# A Minibinder Against a Stress-Responsive A/B Barrel

A phenylalanine projects from a β-strand of the stress-responsive A/B barrel domain-containing protein, beside a helical stretch that offers small nonpolar side chains and a lysine. This surface is the site for a 75-residue helical minibinder.

Target: MITHIVFFKLMDRSSRNIEKARDVLLSMSGKIPQLRHLEVGVDVLRSERSYDLALVTKFDSLEDLQAYQAHPVHVDVTKYIASVIESAVAVDYESEI

Starting binder: MERLIEIFMNMSPEEKKEQHKLMKELFEIVKKNPFLRRVVANAYPEESEEDFFEDYDENDYYVYPKIAVVVLQLI

Computed backbone of the complex, before any changes:
């Protein structure tokens, strides 16, 4: 399996905007066949080094990850996230689960 | 990156028109985001940022997918 993890820091870090971004990311649930797992977490520590949100997604293969990336639902979510992010970092790795 | 670009380029003519509209909309958002402009610039270090964002040919079918895929792979 492939795991895709993203940490987002928003331009406007208010609770309202963080919850909106979380809801937009969660809106992909059940709409993308290749998306095996979707988790969106809001940071609770709020330390100086903390980002605002974590996205955790899982796919059966790199091919399925790429199908997700090209999917119209993901493109629409990306348009919204791109309009509100200050910074993001990502990691992609193979795992058995 | 090139694999995802190939997916977009190999779509049917009808799919390409719809995807082109979506890619253009994403491009306009990226153009206004300093962080995402930097991500794109780092992904294509041998290309001029001006050629992507300032002096691009709107009918160039390659510009929008090149920029979109960098952001789509990040998000």
């Amino acid at each position: 399996m492939i795991t895709h993890i993203v940490f987002f820091k928003l331009m406007d870090r208010s609770s309202r905007n963080i919850e909106k971004a979380r809801d937009v990311l969660l809106s992909m649930s059940g709409k993308i066949p290749q998306l095996r797992h979707l988790e969106v977490g809001v940071d609770v520590l709020r330390s100086e080094r903390s980002y605002d949100l974590a996205l955790v997604t899982k796919f059966d293969s790199l091919e399925d990850l790429q199908a997700y990336q090209a999917h119209p639902v993901h493109v629409d979510v990306t348009k919204y996230i791109a309009s509100v992010i200050e910074s993001a970092v990502a990691v992609d790795y193979e795992s058995e689960i | 990156m090139e694999r995802l670009i190939e997916i977009f380029m190999n779509m049917s003519p009808e799919e390409k028109k719809e995807q082109h509209k979506l890619m253009k909309e994403l491009f306009e958002i990226v153009k206004k985001n300093p962080f995402l402009r930097r991500v794109v610039a780092n992904a294509y270090p041998e290309e001029s940022e001006e050629d992507f964002f300032e002096d691009y040919d709107e009918n160039d079918y390659y510009v929008y997918p090149k920029i979109a895929v960098v952001v789509l792979q990040l998000i």

All structures and outcomes here are computed predictions, with no binding measurements behind them. Each mutant is made from the incumbent, the best design so far, and compared with it. Replacements are always in the binder.

At the start, binder helices 1 and 2 lie along target residues 66 to 83, and helix 3 reaches the strand beyond. The binder's terminal Ile75 rests against the phenylalanine, target Phe8.

## The helical face and the neighboring strand

The first mutant is I29Q+F35N+L72E. Binder Ile29 lies on target Lys79, Ala82 and Ser83, Phe35 covers target Glu86 to Ala88, and Leu72 touches target Val75 and Thr78. The calculation disfavors the combination. Gln29 keeps the old partners, but Asn35 reaches only Glu86, and Glu72, while adding target His74, brings a charge against a valine. Trading nonpolar cover for polar groups probably costs more than it returns.

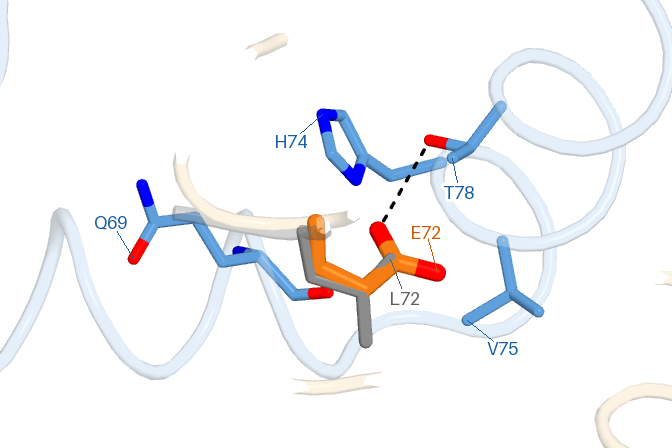
L72E beside target Gln69, His74, Val75 and Thr78, with the old side chain gray, the new one orange and target residues blue. Here and below, any dashes link polar atoms that lie close in one sampled model; the text counts only contacts that most of the models share.

In R3E+L22M+D55G, binder Arg3 starts against target Gln66, Leu22 grazes target Val75, Asp76 and Lys79, and Asp55 has no lasting partner. The calculation is indifferent, and the incumbent stays. Glu3 hydrogen-bonds to Gln66 and Met22 settles on target Pro72 and Val75, but binder Met23 leaves Val75. The gains and the loss may simply cancel.

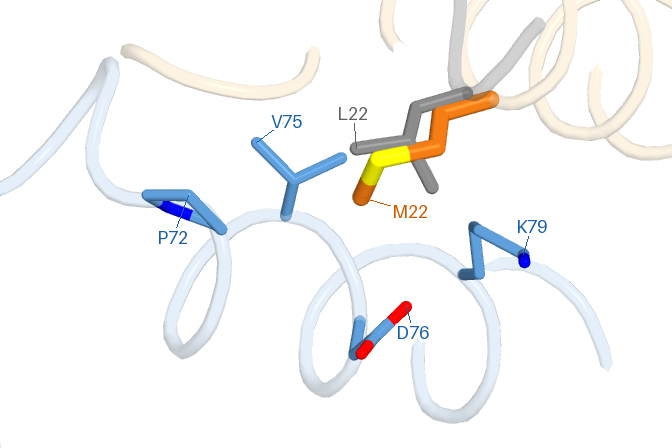
L22M with target Pro72, Val75, Asp76 and Lys79.

L4Y+N33L+L36N alters both ends of the site. Binder Leu4 touches target Gln69 and Ala70, Asn33 hydrogen-bonds to the backbone of target Ala82 and Ile85, and Leu36 rests on the same pair. This mutant is disfavored. Tyr4 keeps only Ala70, Leu33 touches target Ala82 and Ser83 without the hydrogen bonds, and Asn36 disengages. Exposed backbone needs a polar partner and nonpolar side chains need cover, so the swap at 33 and 36 plausibly mismatches both.

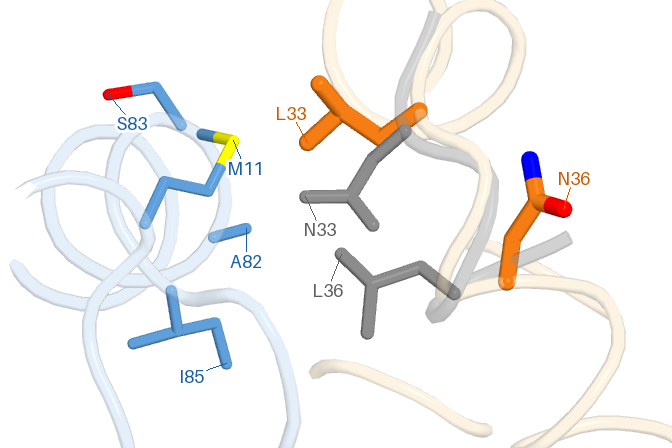
N33L+L36N near target Ala82, Ser83 and Ile85.

## The binder's terminus and its first helix

E25Y+F35Y+L72P+I75A removes binder Glu25's salt bridge to target Lys79 and changes Phe35 on the strand and Leu72 on target Val75 and Thr78. It also shortens Ile75, which touches target Phe8, Thr78 and Ile81 while its backbone bonds to target His4. The calculation strongly disfavors it. The pose shifts, and binder helix 1 loses target Gln69 and Ala70. Tyr35 gains a hydrogen bond to the backbone of Ala88, but Tyr25 finds no partner, and both Pro72 and Ala75 abandon Thr78. Lost packing and a proline in a helix are both plausible causes.

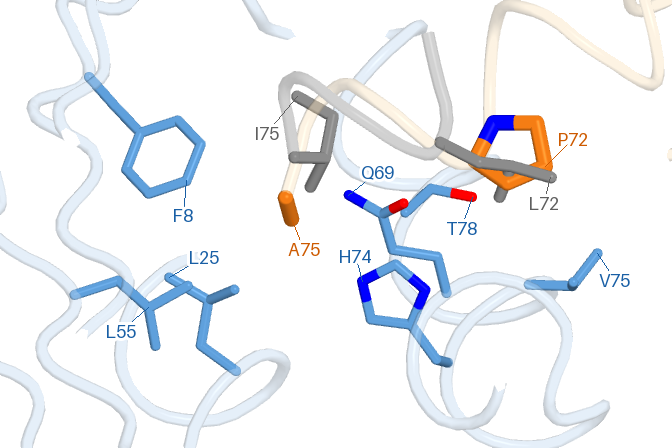
I75A+L72P among target Phe8, His74, Val75 and Thr78.

R3E+F52L+V63H revisits binder Arg3, on target Gln66, along with Phe52 and Val63, which have no steady hold on the target. It is favored by the calculation and becomes the incumbent, with all three replacements carried forward. Glu3 again hydrogen-bonds to Gln66, and binder Ile7 now joins it there, while Leu52 and His63 stay uninvolved. A carboxylate suits a glutamine amide, but R3E also appeared in a mutant that changed nothing, so it cannot take sole credit.

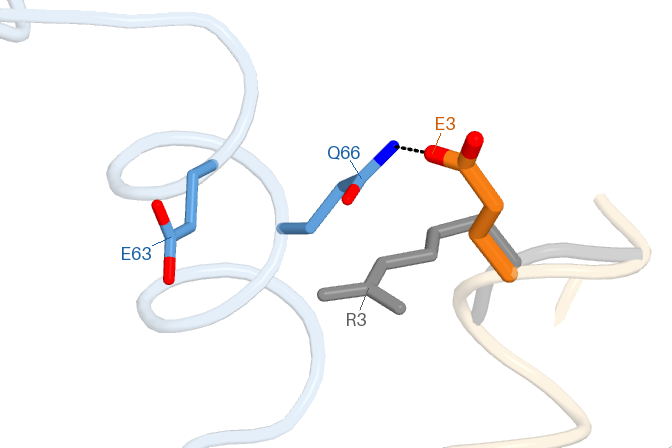
R3E beside target Glu63 and Gln66.

In L26Y+I29D+I75G, the outgoing residues are all nonpolar: Leu26 on target Thr78 and Lys79, Ile29 on target Lys79, Ala82 and Ser83, and Ile75 against target Phe8. The mutant is heavily disfavored. Tyr26 hydrogen-bonds to target backbone and Asp29 pairs with Lys79, but binder Glu25 loses its own bridge to that lysine. Gly75 bonds through its backbone to target His4, Tyr68 and His74, yet has no side chain to fill the pocket. Added polar bonds appear to be poor compensation for lost packing.

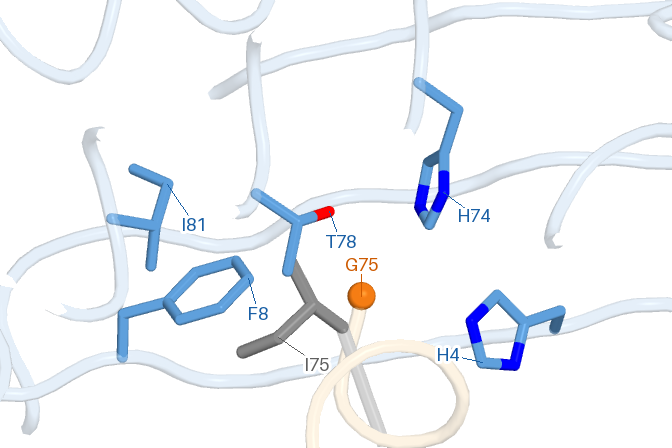
I75G with target His4, Phe8, His74, Thr78 and Ile81.

L4W+L36R+I75T replaces Leu4 on target Gln69 and Ala70, Leu36 on target Ala82 and Ile85, and the terminal isoleucine in its pocket. Here too the calculation is strongly unfavorable. Trp4 touches only Ala70, and Arg36 makes no steady contact. Thr75 retains the isoleucine's packing partners and hydrogen-bonds to target His74 and Thr78, but loses the backbone bond to target His4. Polar groups at two nonpolar patches offer a likely explanation.

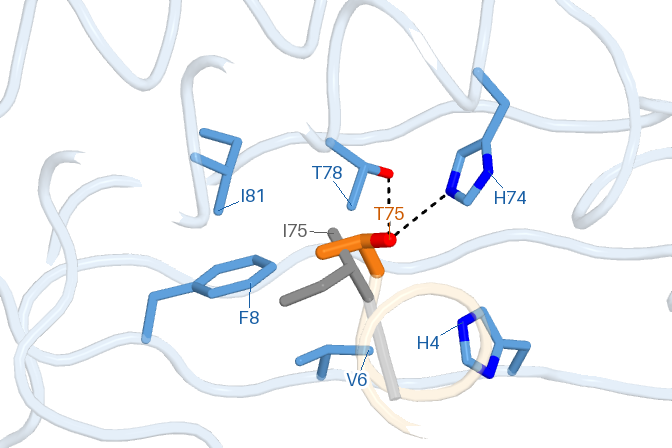
I75T among target His4, Phe8, His74, Thr78 and Ile81.

F8M+E25T+L26I+I75A involves binder Phe8 on target Ala70, Glu25 paired with target Lys79, Leu26 on Thr78 and Lys79, and again Ile75. It is disfavored by a wide margin. Met8 preserves the Ala70 contact, but Thr25 cannot form the salt bridge, Ile26 loses Thr78, and Ala75 is held by its backbone alone. The interface seems to thin in several places at once.

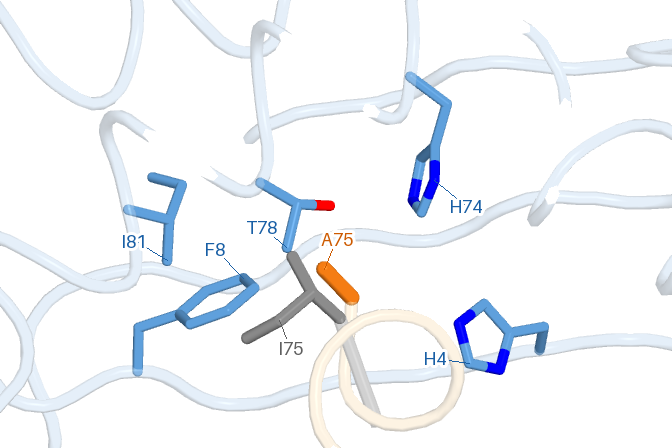
I75A with target His4, Phe8, Thr78 and Ile81.

## Along the binder's second helix

L4Y+L22F+L26A+Q73T changes Leu4 on target Gln69 and Ala70, the loosely placed Leu22 near target Val75, Leu26 on target Thr78 and Lys79, and Gln73 on Gln69. The calculation weighs heavily against it. Phe22 reaches target Pro72 and Val75, and Thr73 keeps Gln69, but Tyr4 disengages and Ala26 only brushes Lys79. Binder Phe8 also leaves Ala70. Extra bulk at 22 apparently cannot make up for the losses at 4 and 26.

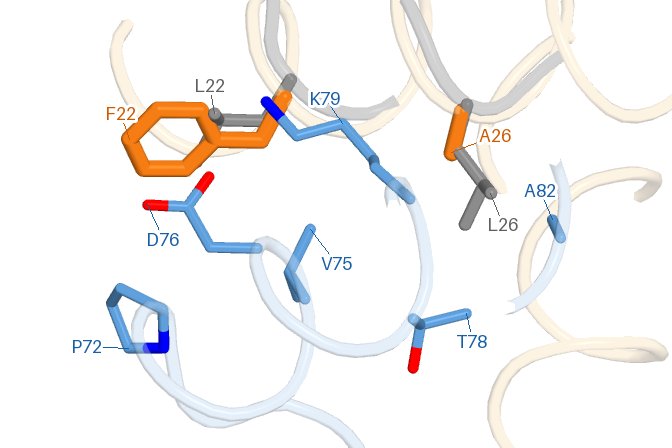
L22F+L26A along target Pro72, Val75, Thr78 and Lys79.

L22W+F35L+L72A enlarges Leu22, which skims target Val75, Asp76 and Lys79. It also shrinks Phe35 on target Glu86 to Ala88 and Leu72 on target Val75 and Thr78. This mutant is strongly disfavored, and the calculation cannot place it on the target with confidence. Reduced cover or a crowding tryptophan could be responsible, but there are no reliable contacts to decide between them.

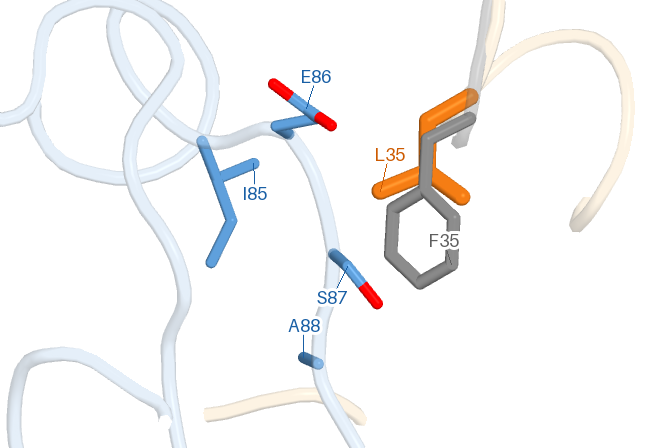
F35L near target Ile85, Glu86, Ser87 and Ala88.

L22I+L36I+I75F keeps each position hydrophobic: Leu22 near target Val75, Leu36 on target Ala82 and Ile85, and Ile75 on target Phe8, Thr78 and Ile81. The calculation disfavors it. Ile22 remains marginal, and Ile36 and Phe75 keep their predecessors' partners. Elsewhere, binder Ile7, Met23 and Leu74 lose target Gln66, Val75 and Ala88, respectively. Shape may matter as well as hydrophobicity, with a larger terminal residue nudging the binder out of place.

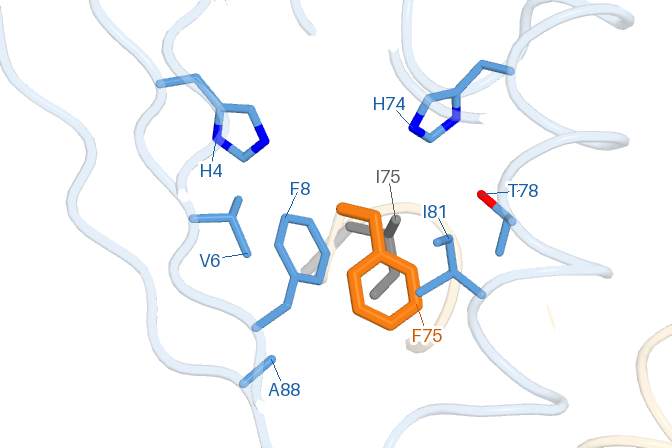
I75F among target His4, Phe8, Thr78, Ile81 and Ala88.

In Q19M+E47L+V70P, binder Gln19 only grazes target Pro72, while Glu47 and Val70 have no regular target partner. The calculation favors this mutant, and all three replacements pass into the new incumbent. Met19 lies across target Pro72 and Val75, where a flexible nonpolar chain suits the proline ring and valine methyls. That is the most visible explanation, although Leu47 and Pro70, still out of contact, could contribute through the binder's fold.

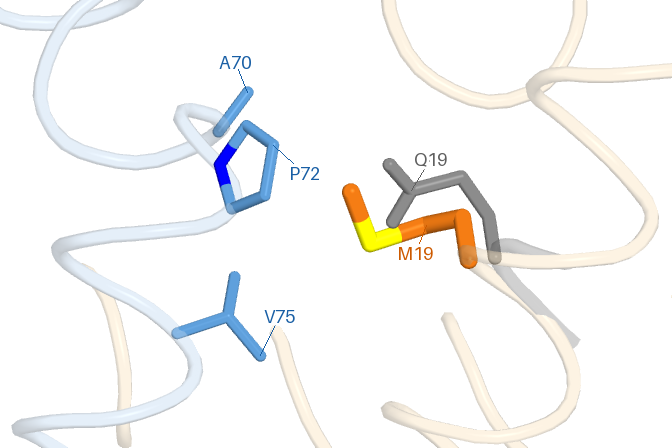
Q19M with target Ala70, Pro72 and Val75.

## The rim of the interface and the scaffold

E6Q+F27V+D51E+P65A changes four binder residues that lack steady contact with the target. It is favored and becomes the incumbent, with all four retained. The new residues also stay clear of the target, while binder Leu4 gains target Gln66 and Met23 loses target Val75. These contacts hardly explain the result, though exchanging proline for alanine may steady helix 5.

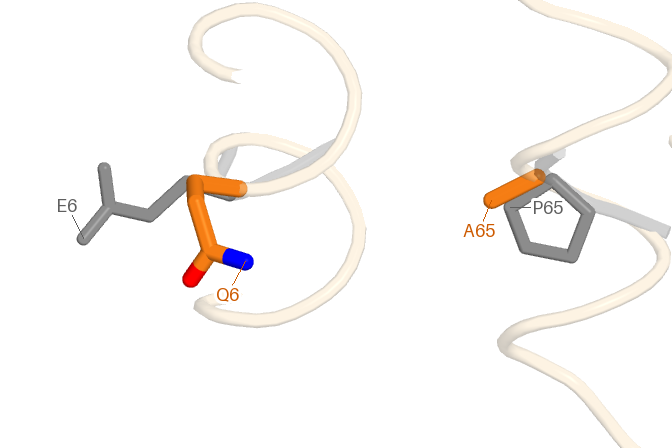
E6Q+P65A, with no target residue near enough to be drawn.

L22K+E46N+L72Q acts on Leu22, now resting on target Pro72, on the noncontacting Glu46, and on Leu72, now against target His74, Val75 and Thr78. The calculation has no preference, so the incumbent remains. Lys22 lies along target Pro72 and Val75 and forms a salt bridge with Asp76. Gln72 keeps Val75 and Thr78 while hydrogen-bonding to target His74, Thr78 and the backbone of Gln69. Long polar side chains seem acceptable here when they preserve packing and find partners for their tips.

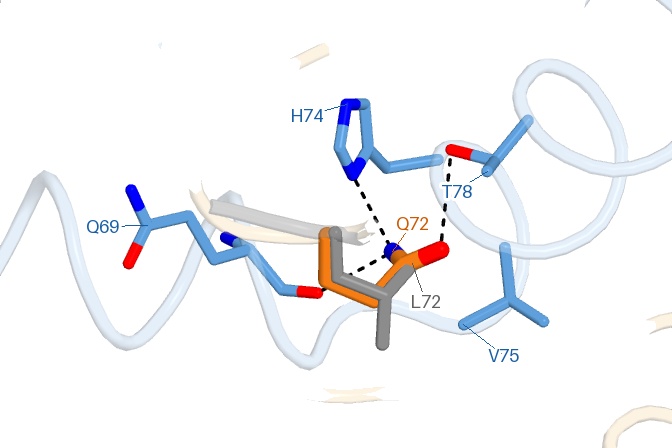
L72Q with target Gln69, His74, Val75 and Thr78.

L22F+L26P+L72D replaces three leucines: Leu22 on target Pro72, Leu26 on target Thr78 and Lys79, and Leu72 on target His74, Val75 and Thr78. It is sharply disfavored by the calculation. Phe22 and Pro26 touch only Lys79, Asp72 barely reaches the target, and binder Ile7, Phe8 and Met19 each lose a partner. Proline probably distorts helix 2, while aspartate is short and charged where leucine and glutamine could pack.

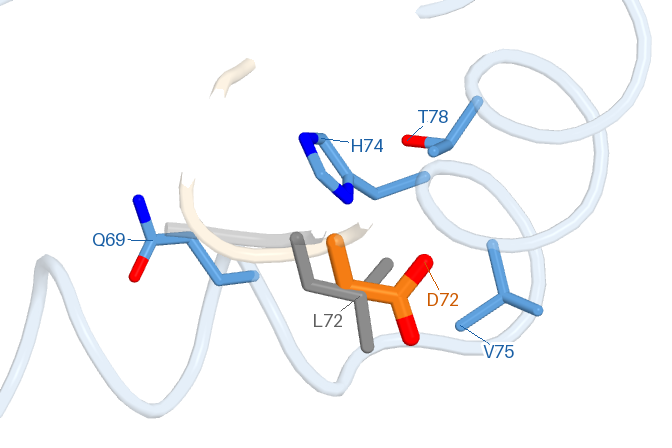
L72D near target Gln69, His74, Val75 and Thr78.

V27F+L52A+A68T concerns binder Val27, Leu52 and Ala68, none in sustained contact with the target. The calculation treats it as equivalent, and it is not adopted. The new side chains remain out of contact, though binder Leu4 loses target Gln66. Since Phe27 returns without evident cost, F27V is unlikely to explain the earlier gain by itself.

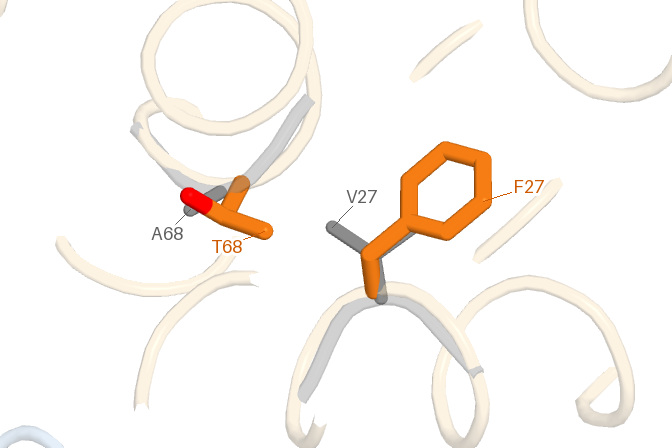
V27F+A68T, with no target residue close enough to appear.

N42E+D55N+I67V likewise changes binder residues without steady target partners, Asn42, Asp55 and Ile67. The mutant is neither favored nor disfavored, and the incumbent stands. No contact is gained or lost, which suggests that these scaffold positions tolerate modest changes.

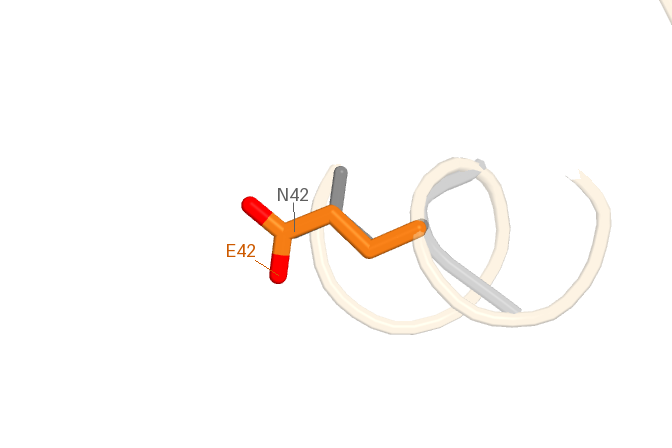
N42E, with no target residue within drawing range.

E3R+L4M+L26I+Q73L replaces Glu3, hydrogen-bonded to target Gln66, and Leu4, on target Gln66, Gln69 and Ala70. It also changes Leu26 on target Thr78 and Lys79, and Gln73 on Gln69. The calculation disfavors it. Leu73 bonds to Gln69 through its backbone, but Arg3 only skims Gln66, and both Met4 and binder Ile7 lose that residue. Ile26 again misses Thr78. A looser helix 1 and a poorer fit at 26 probably share the cost.

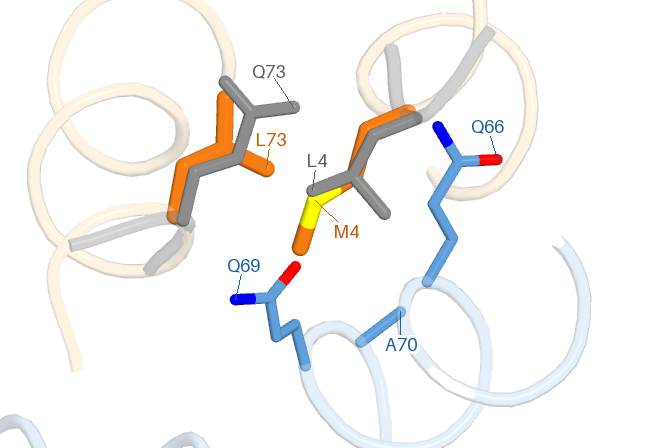
L4M+Q73L beside target Gln66, Gln69 and Ala70.

## What the target wants from a binder

The best design carries R3E+E6Q+Q19M+F27V+E47L+D51E+F52L+V63H+P65A+V70P. The calculation strongly favors it over the start and predicts its interface with confidence.

Final binder: MEELIQIFMNMSPEEKKEMHKLMKELVEIVKKNPFLRRVVANAYPELSEEELFEDYDENDYYHYAKIAVPVLQLI

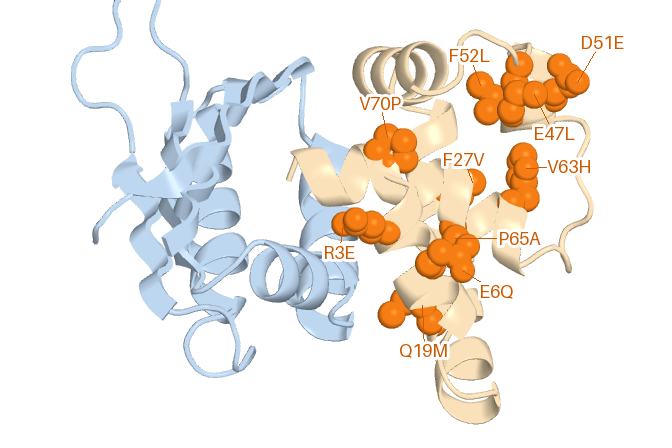
The final complex, with the target pale blue, the binder pale orange and side chains that differ from the start as orange spheres.

Because replacements always came in groups, each positional preference is an inference. The predictions favor a well-fitted nonpolar surface, with binder Ile75 in the pocket of target Phe8, Thr78 and Ile81. Every mutant that altered this isoleucine was disfavored. They also favor binder Leu26 and Ile29 along target Thr78 to Ser83, Leu36 on Ala82 and Ile85, and aromatic Phe35 across the strand. At the other end, binder Leu4, Ile7 and Phe8 cover target Gln66 to Ala70, and Met19 covers target Pro72 and Val75.

The favored polar residues have definite partners: binder Glu3 with target Gln66, Glu25 with target Lys79, and Asn33 with the backbone of target Ala82 and Ile85. Binder positions 22 and 72 take leucine, but tolerate lysine and glutamine, respectively, when introduced together.

The predictions argue against bulky aromatics at binder positions 4 and 22, polar residues at 36, acidic ones at 72, and prolines at 26 or 72. Above all, they discourage giving up nonpolar packing for the sake of extra hydrogen bonds.